Engineer: The target is a hemerythrin-like domain-containing protein from an unclassified Amycolatopsis, possibly just one domain of it, and the binder is a nanobody.

Target: MTRDTQKLVDVLETVQWRTGVLALQLRDGTATTGEQRDVADAIDELLDLLRSHAADDEAGFFPAVRRAAAG

Starting design: QVQLVESGGGLVQAGGSLRLSCAASGITISDYLMAWYRQDPGKQRALVARIYPGGITDYDDSVKGRFTISRDNAKNTVHLQMNSLKPEDTAVYYCNAANAKSPSIYWGQGTQVTVSS

In silico complex, binder last:
């Protein structure tokens, strides 16, 4: 796994945890406006990383990983 | 009966250090997103640090390089090492545990940290 792919996985996993916890906080009435904004910022970062990673993958910039042939 | 019990708060001079501990019972902390929050009078609680089940950590920008969150799974305890303390770090600090997959969220009672100049 490339360093860039590992970073995307780490951000995906942290966003998964934080969005899940924010949903619990909203349901329980304990969510803060600071946490809502911080999760929004994390989603913005994820969006940019995911779009960049997909573009780089299509261009073949990840030399350590071979893609399965399209069926 | 889940409990999170914080300890290690107190009065310290600016530039000093404290180590906060959060002892958990009734949950296995390695399954939880564990965090420290602070609360100033009249304000909402604000994140200080968190540690994810996979070991990744996050910090508020104001504490990066000075505070370290860590987890001791054998003792079921989370710590916050607070170095180079400043008067603006004065607050009540709360331990938090959350797991969205087994939906649960727990809070400790809070521990006062007071940093004098």
């Amino acid at each position: 796994m490339t360093r860039d792919t590992q970073k995307l996985v780490d951000v995906l996993e942290t966003v998964q945890w934080r969005t899940g916890v924010l949903a619990l906080q909203l349901r329980d009435g304990t969510a803060t406006t600071g946490e809502q904004r911080d999760v929004a910022d994390a989603i913005d970062e994820l969006l940019d990383l995911l779009r960049s990673h997909a573009a780089d993958d299509e261009a073949g910039f990840f030399p350590a990983v071979r893609r399965a042939a399209a069926g | 009966q889940v409990q999170l019990v914080e300890s290690g708060g107190g009065l310290v001079q600016a530039g000093g250090s404290l180590r906060l501990s959060c002892a958990a019972s009734g949950i296995t902390i390695s399954d939880y997103l564990m965090a420290w929050y602070r609360q100033d009078p009249g304000k909402q609680r604000a994140l200080v640090a968190r540690i994810y089940p996979g070991g990744i950590t996050d910090y508020d920008d104001s504490v990066k390089g000075r505070f370290t969150i860590s987890r001791d799974n054998a003792k079921n305890t989370v710590h916050l090492q607070m170095n180079s303390l400043k008067p603006e770090d004065t607050a009540v600090y709360y331990c938090n545990a959350a797991n969205a997959k087994s939906p649960s969220i727990y809070w400790g009672q809070g521990t006062q940290v007071t940093v004098s100049s």

How does the binder sit?

Analyst: All structures and binding effects here are computed, not measured. Numbering is sequential along each chain, with no antibody scheme. The binder lies along a mostly helical surface, with L33, Y52, P53 and N99 around the target's W17. CDR2 also covers target D10, T14 and R18, while CDR3 meets G20, V21 and Q25. Binder R50 forms a salt bridge with target E35, and framework Q44 hydrogen-bonds to target T33.

Engineer: Binder I56 rests against target D10 and T14. Is the I56V mutant a weaker or stronger partner?

Analyst: Weaker, the prediction says, and it has no reliable placement. Valine is one carbon shorter and may not reach those residues as well.

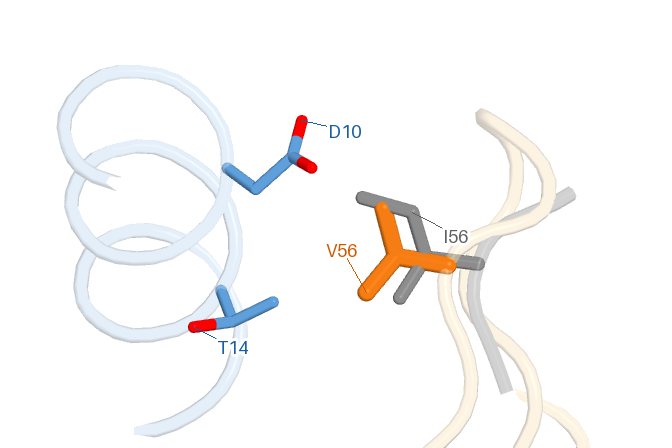
I56V beside target D10 and T14, with the old side chain gray, the new one orange and target residues blue. The close-ups each come from a single predicted structure, whose polar contacts are dashed; some don't hold up in repeat predictions, and the text doesn't count them.

Engineer: Binder Y52 lies against target T14, W17 and R18. Is Y52R tighter or looser than the parent sequence?

Analyst: Much looser in the prediction, with no trustworthy pose. Arginine probably suffers from giving up the ring and bringing positive charge near R18.

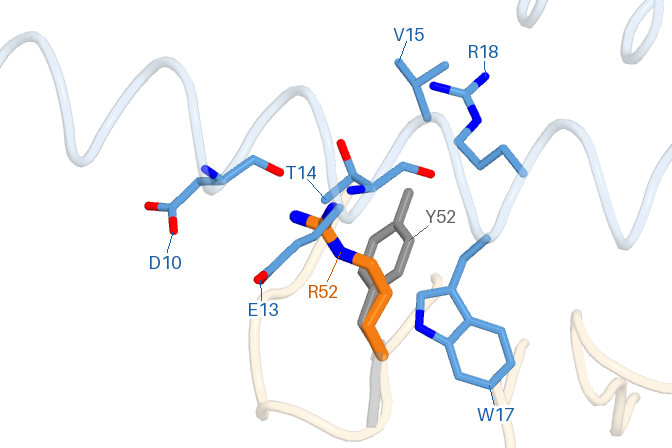
Y52R laid onto the parent's pose, near target T14, W17 and R18.

Engineer: Binder D31 grazes target W17, L33 presses on it, A100 meets G20 and S104 brushes L24. True or false: D31Y+L33M+A100K+S104N costs binding.

Analyst: True, a large predicted loss, and the complex is left unresolved. Lysine may crowd the helix at G20, but no swap can be singled out.

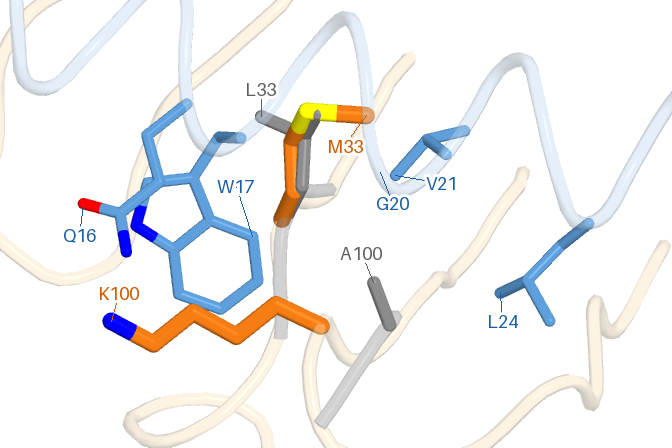
A100K and L33M laid onto the parent's pose, near target W17, G20 and V21.

Engineer: Binder P103 only skims target L24. Is P103D favourable?

Analyst: Yes, it is predicted to be favourable, and it becomes the parent sequence. D103 lightly touches target L24 and R27, while binder I105 loses its contact with Q25. A negative charge near R27 may help, though no salt bridge appears.

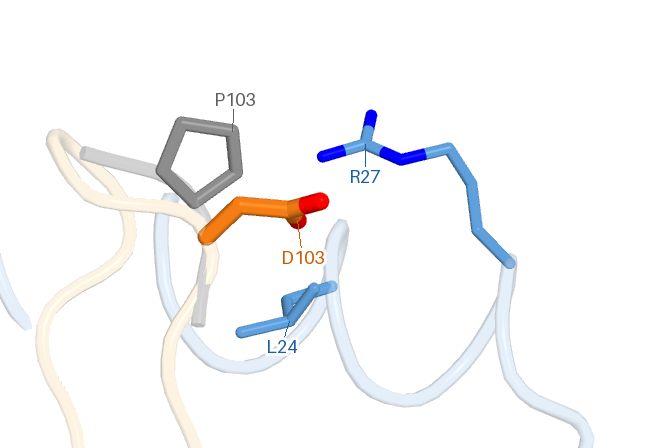
P103D with target L24 and R27.

Engineer: What happens to binding if Y52L replaces the ring against target T14, W17 and R18?

Analyst: Predicted binding falls sharply. Leucine keeps T14 and W17 and adds E13, but loses R18, and binder I56 leaves T14. Binder Y37 gains a hydrogen bond to target Q25, and A100 reaches L24, without making up the loss. Hydrophobicity alone seems insufficient at 52.

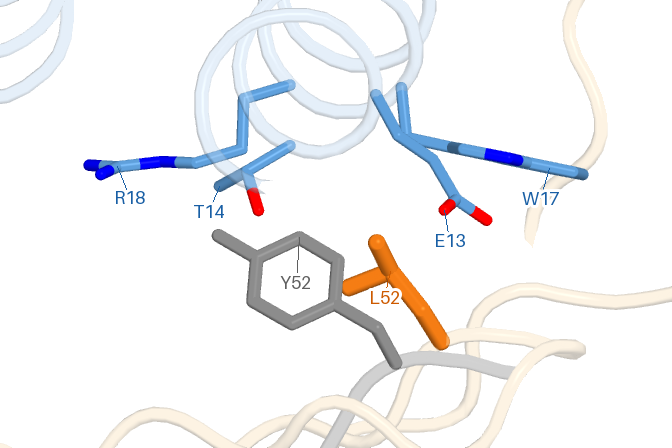
Y52L with target E13, T14, W17 and R18.

Engineer: Does Y52K, at that same spot, make a weaker or stronger partner?

Analyst: Far weaker, as computed, with no dependable pose. Like arginine, lysine presumably offers a flexible, positive chain where a flat ring fits.

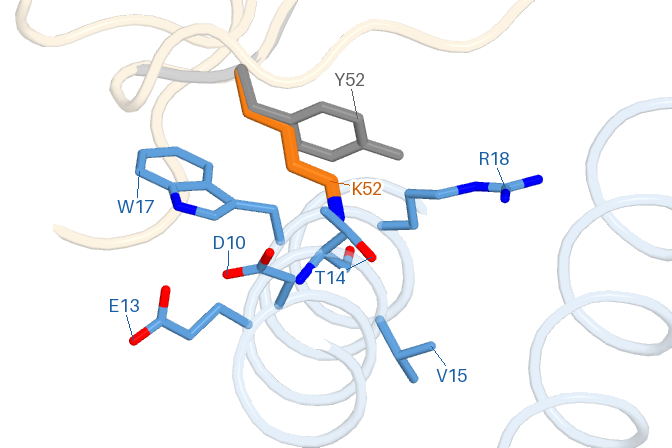
Y52K laid onto the parent's pose, near target T14, W17 and R18.

Engineer: Binder I105 now leans on target L24. Is I105G tighter or looser?

Analyst: Predicted to be much looser, and its position on the target is uncertain. Glycine removes the hydrophobic contact and may make CDR3 floppier.

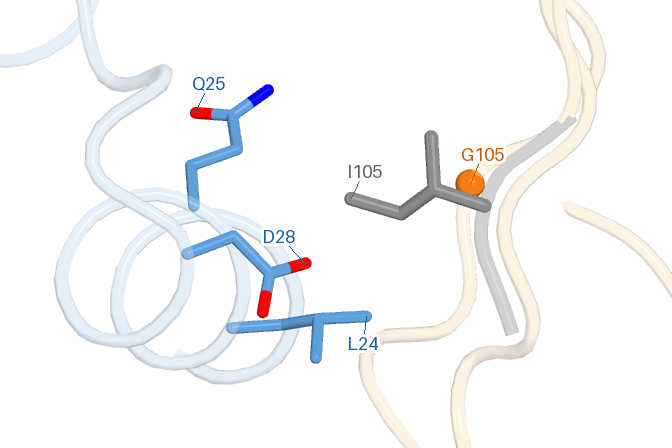
I105G laid onto the parent's pose, near target L24, Q25 and D28.

Engineer: Binder R50 pairs with target E35 and lies against R18, Y52 and P53 flank W17, and S104 brushes L24. True or false: R50Y+Y52F+P53S+S104H costs binding.

Analyst: True, the computed loss is heavy, and no clear pose emerges. Tyrosine cannot keep the salt bridge, which may be part of the cause.

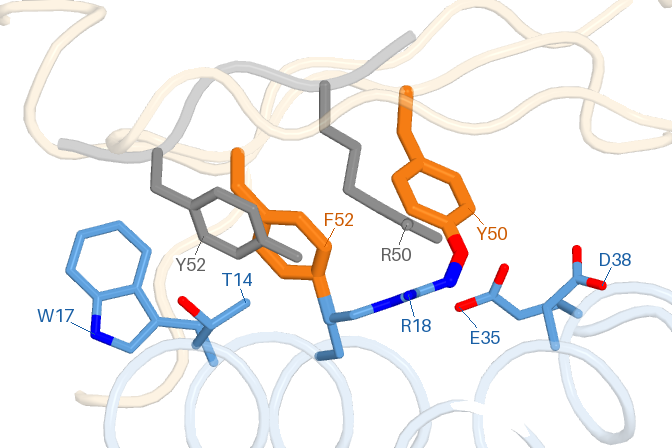
Y52F and R50Y with target T14, W17, R18 and E35.

Engineer: Binder P53 meets target W17, D103 skims L24 and R27, S104 grazes L24 and I105 rests on it. Is P53I+D103I+S104I+I105L favourable?

Analyst: No, it is predicted to be very unfavourable, with no settled arrangement. Losing proline's rigidity or the helpful aspartate could matter, but the swaps can't be separated.

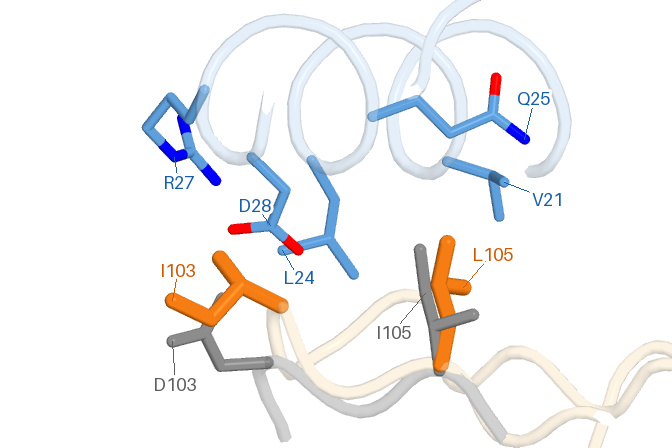
D103I and I105L laid onto the parent's pose, near target L24, Q25, R27 and D28.

Engineer: Binder R50 touches target R18 and E35, while A98, A100 and I105 meet V21, G20 and L24 respectively. What happens with R50I+A98V+A100F+I105R?

Analyst: Modelled binding drops steeply. I50 keeps R18 and V98 keeps V21. F100 spreads over target Q16, W17, G20 and L24, and R105 keeps L24 and forms a salt bridge with D28. But the E35 bridge goes, as does binder Q44's hydrogen bond to the T33 backbone. Those losses may outweigh the added contacts.

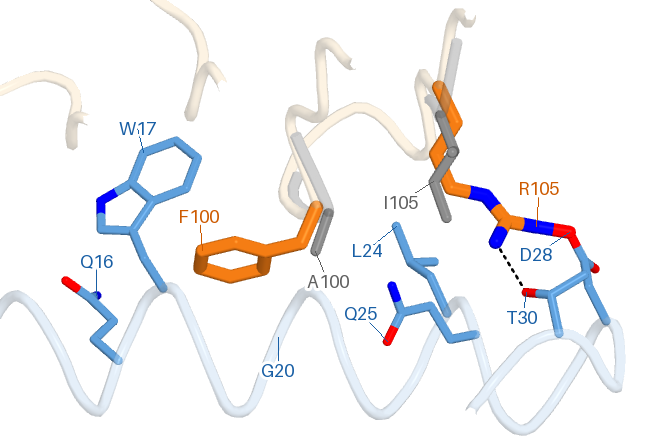
A100F and I105R with target Q16, W17, G20, L24 and D28.

Engineer: Binder L33 presses on target W17. Is L33G a weaker or stronger partner?

Analyst: Much weaker, by prediction, and it cannot be placed with confidence. Removing the side chain likely leaves a hollow beside the tryptophan.

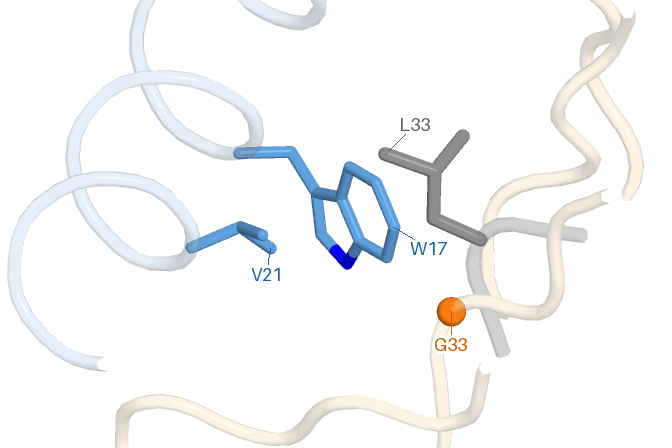
L33G with target W17 and V21.

Engineer: Binder D31 and S104 lightly touch target W17 and L24 respectively, R50 pairs with E35, and Y52 spans T14, W17 and R18. Is D31I+R50K+Y52F+S104A tighter or looser?

Analyst: Far looser in the model, with no credible pose. Keeping a positive charge at 50 and a ring at 52 doesn't protect this combination, though the culprit is unclear.

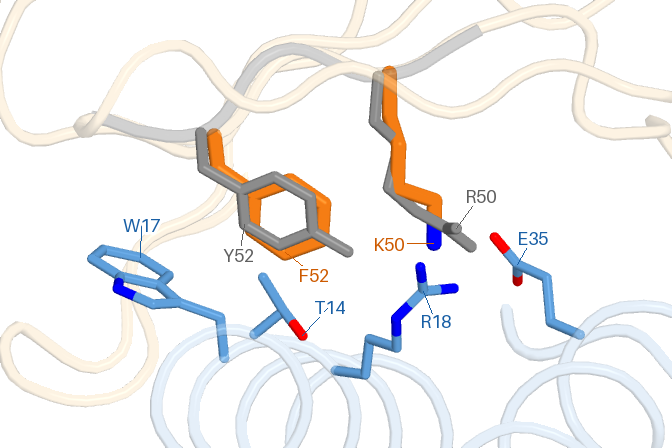
Y52F and R50K with target T14, W17, R18 and E35.

Engineer: Binder G54 has no steady contact, D58 forms a salt bridge with target R18, A100 meets G20 and I105 meets L24. True or false: G54N+D58E+A100P+I105L costs binding.

Analyst: False, it gains predicted binding and becomes the parent sequence. N54 brushes target E13, and E58 keeps the R18 bridge. P100 nestles against W17, G20, V21 and L24, L105 covers L24, Q25 and D28, and binder Y37 hydrogen-bonds to Q25. Broader CDR3 packing with the salt bridges intact is a plausible reason, but no single swap earns the credit.

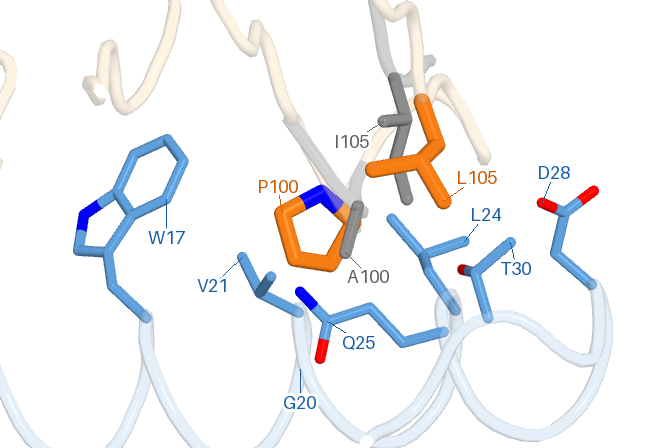
A100P and I105L with target W17, G20, V21, L24, Q25 and D28.

Engineer: Binder R50 still pairs with target E35 and lies against R18, despite their like charges. Is R50K alone favourable?

Analyst: No, strongly unfavourable in the prediction. Lysine stays near R18's charge but loses both the packing and the E35 bridge. Binder Y52 also trades its packing against R18 for a hydrogen bond. Arginine's reach and flat guanidinium group seem to supply what charge alone cannot.

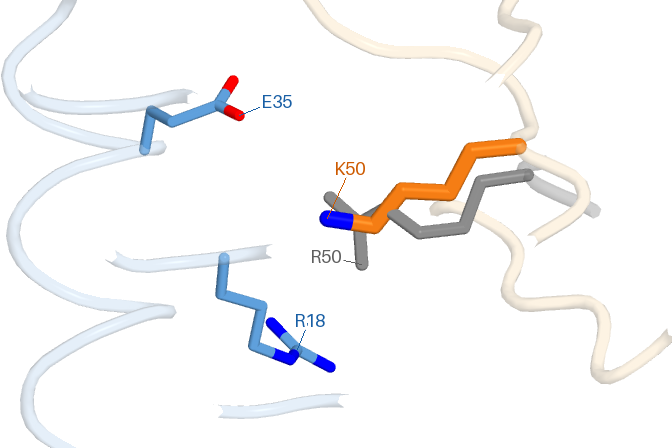
R50K with target R18 and E35.

Engineer: Binder R50 and Y52 both touch target R18, with R50 also holding E35 and Y52 covering T14 and W17. N99 meets W17, and S104 grazes L24. What does R50D+Y52D+N99S+S104N do?

Analyst: Predicted binding decreases greatly. D50 loses E35 and only grazes R18, while D52 keeps W17 but sits near the like-charged E13. S99 skims W17 and L24, and N104 skims L24. Binder I56 shifts from target T14 to E13, and E58 meets T14. Thinner packing and charge repulsion probably contribute.

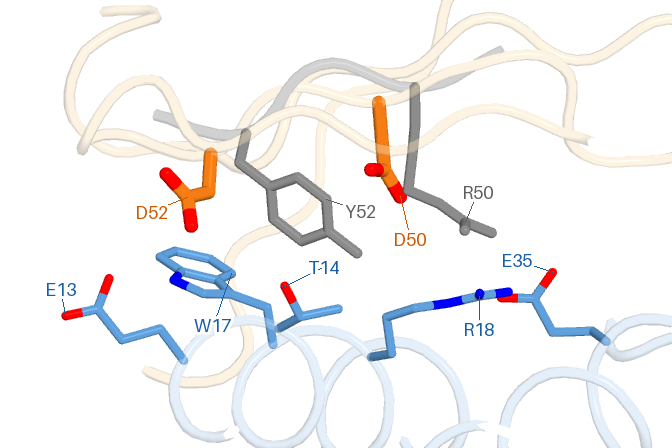
Y52D and R50D with target E13, T14, W17, R18 and E35.

Engineer: R50E+Y52N+P53L+D103W replaces the binder's contact with target E35, two residues beside W17, and a light touch on L24 and R27. Weaker or stronger?

Analyst: It is expected to be far weaker, and its pose is unreliable. Glutamate could repel E35 and asparagine lacks the ring, though neither is isolated here.

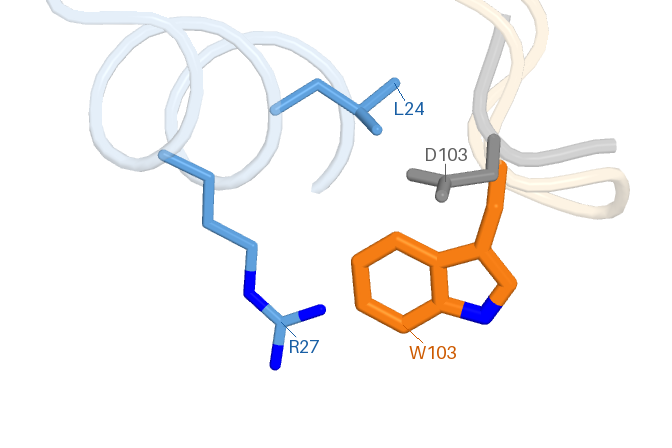
D103W with target L24 and R27.

Engineer: Binder L33 still rests on target W17. Is L33A tighter or looser?

Analyst: Much looser, as modelled. Alanine still touches W17, but binder R50 stops packing against target R18, and I56 leaves T14, while E58 now packs against R18. Together with the glycine mutant, this suggests leucine's bulk helps seat the surrounding interface.

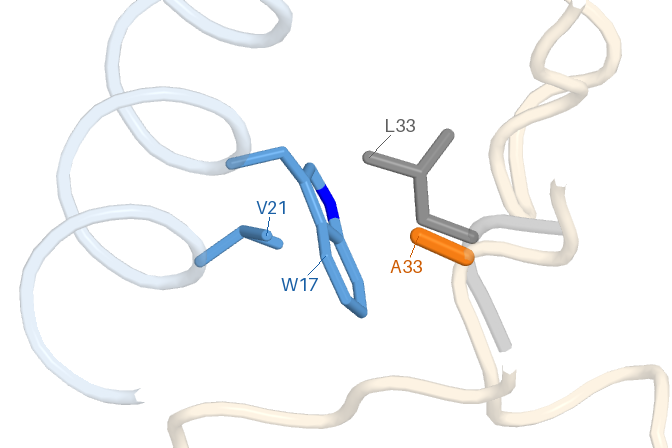
L33A with target W17 and V21.

Engineer: Which design comes out best?

Analyst: The one carrying G54N+D58E+A100P+P103D+I105L. It is predicted to bind far better than the start, with moderate confidence in its interface.

Final design: QVQLVESGGGLVQAGGSLRLSCAASGITISDYLMAWYRQDPGKQRALVARIYPNGITEYDDSVKGRFTISRDNAKNTVHLQMNSLKPEDTAVYYCNAANPKSDSLYWGQGTQVTVSS

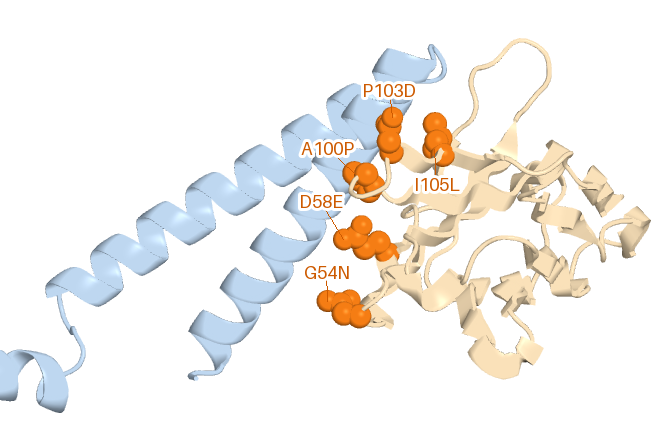
The final complex, with the target pale blue, the binder pale orange and side chains that differ from the start as orange spheres.

Engineer: So what does this target want from a binder?

Analyst: The predictions favour a close fit around target W17 and R18, with a bulky hydrophobe like leucine at binder 33, tyrosine at 52 and arginine at 50 to reach target E35. Isoleucine is preferred over valine at 56, against target D10 and T14. The best design also holds R18 with an acidic residue at 58, and keeps framework hydrogen bonds from Y37 to target Q25 and E35 and from Q44 to T33.

The room for predicted gains appears mainly in CDR3, along the target stretch from G20 to D28. Aspartate at binder 103 helps by itself, while proline at 100 and leucine at 105 are supported only as part of a group.

The predictions argue against shrinking 33, 56 or 105, putting charged or aliphatic side chains at 52, and replacing R50, even with lysine. New contacts elsewhere don't compensate in any mutant that disturbs that core.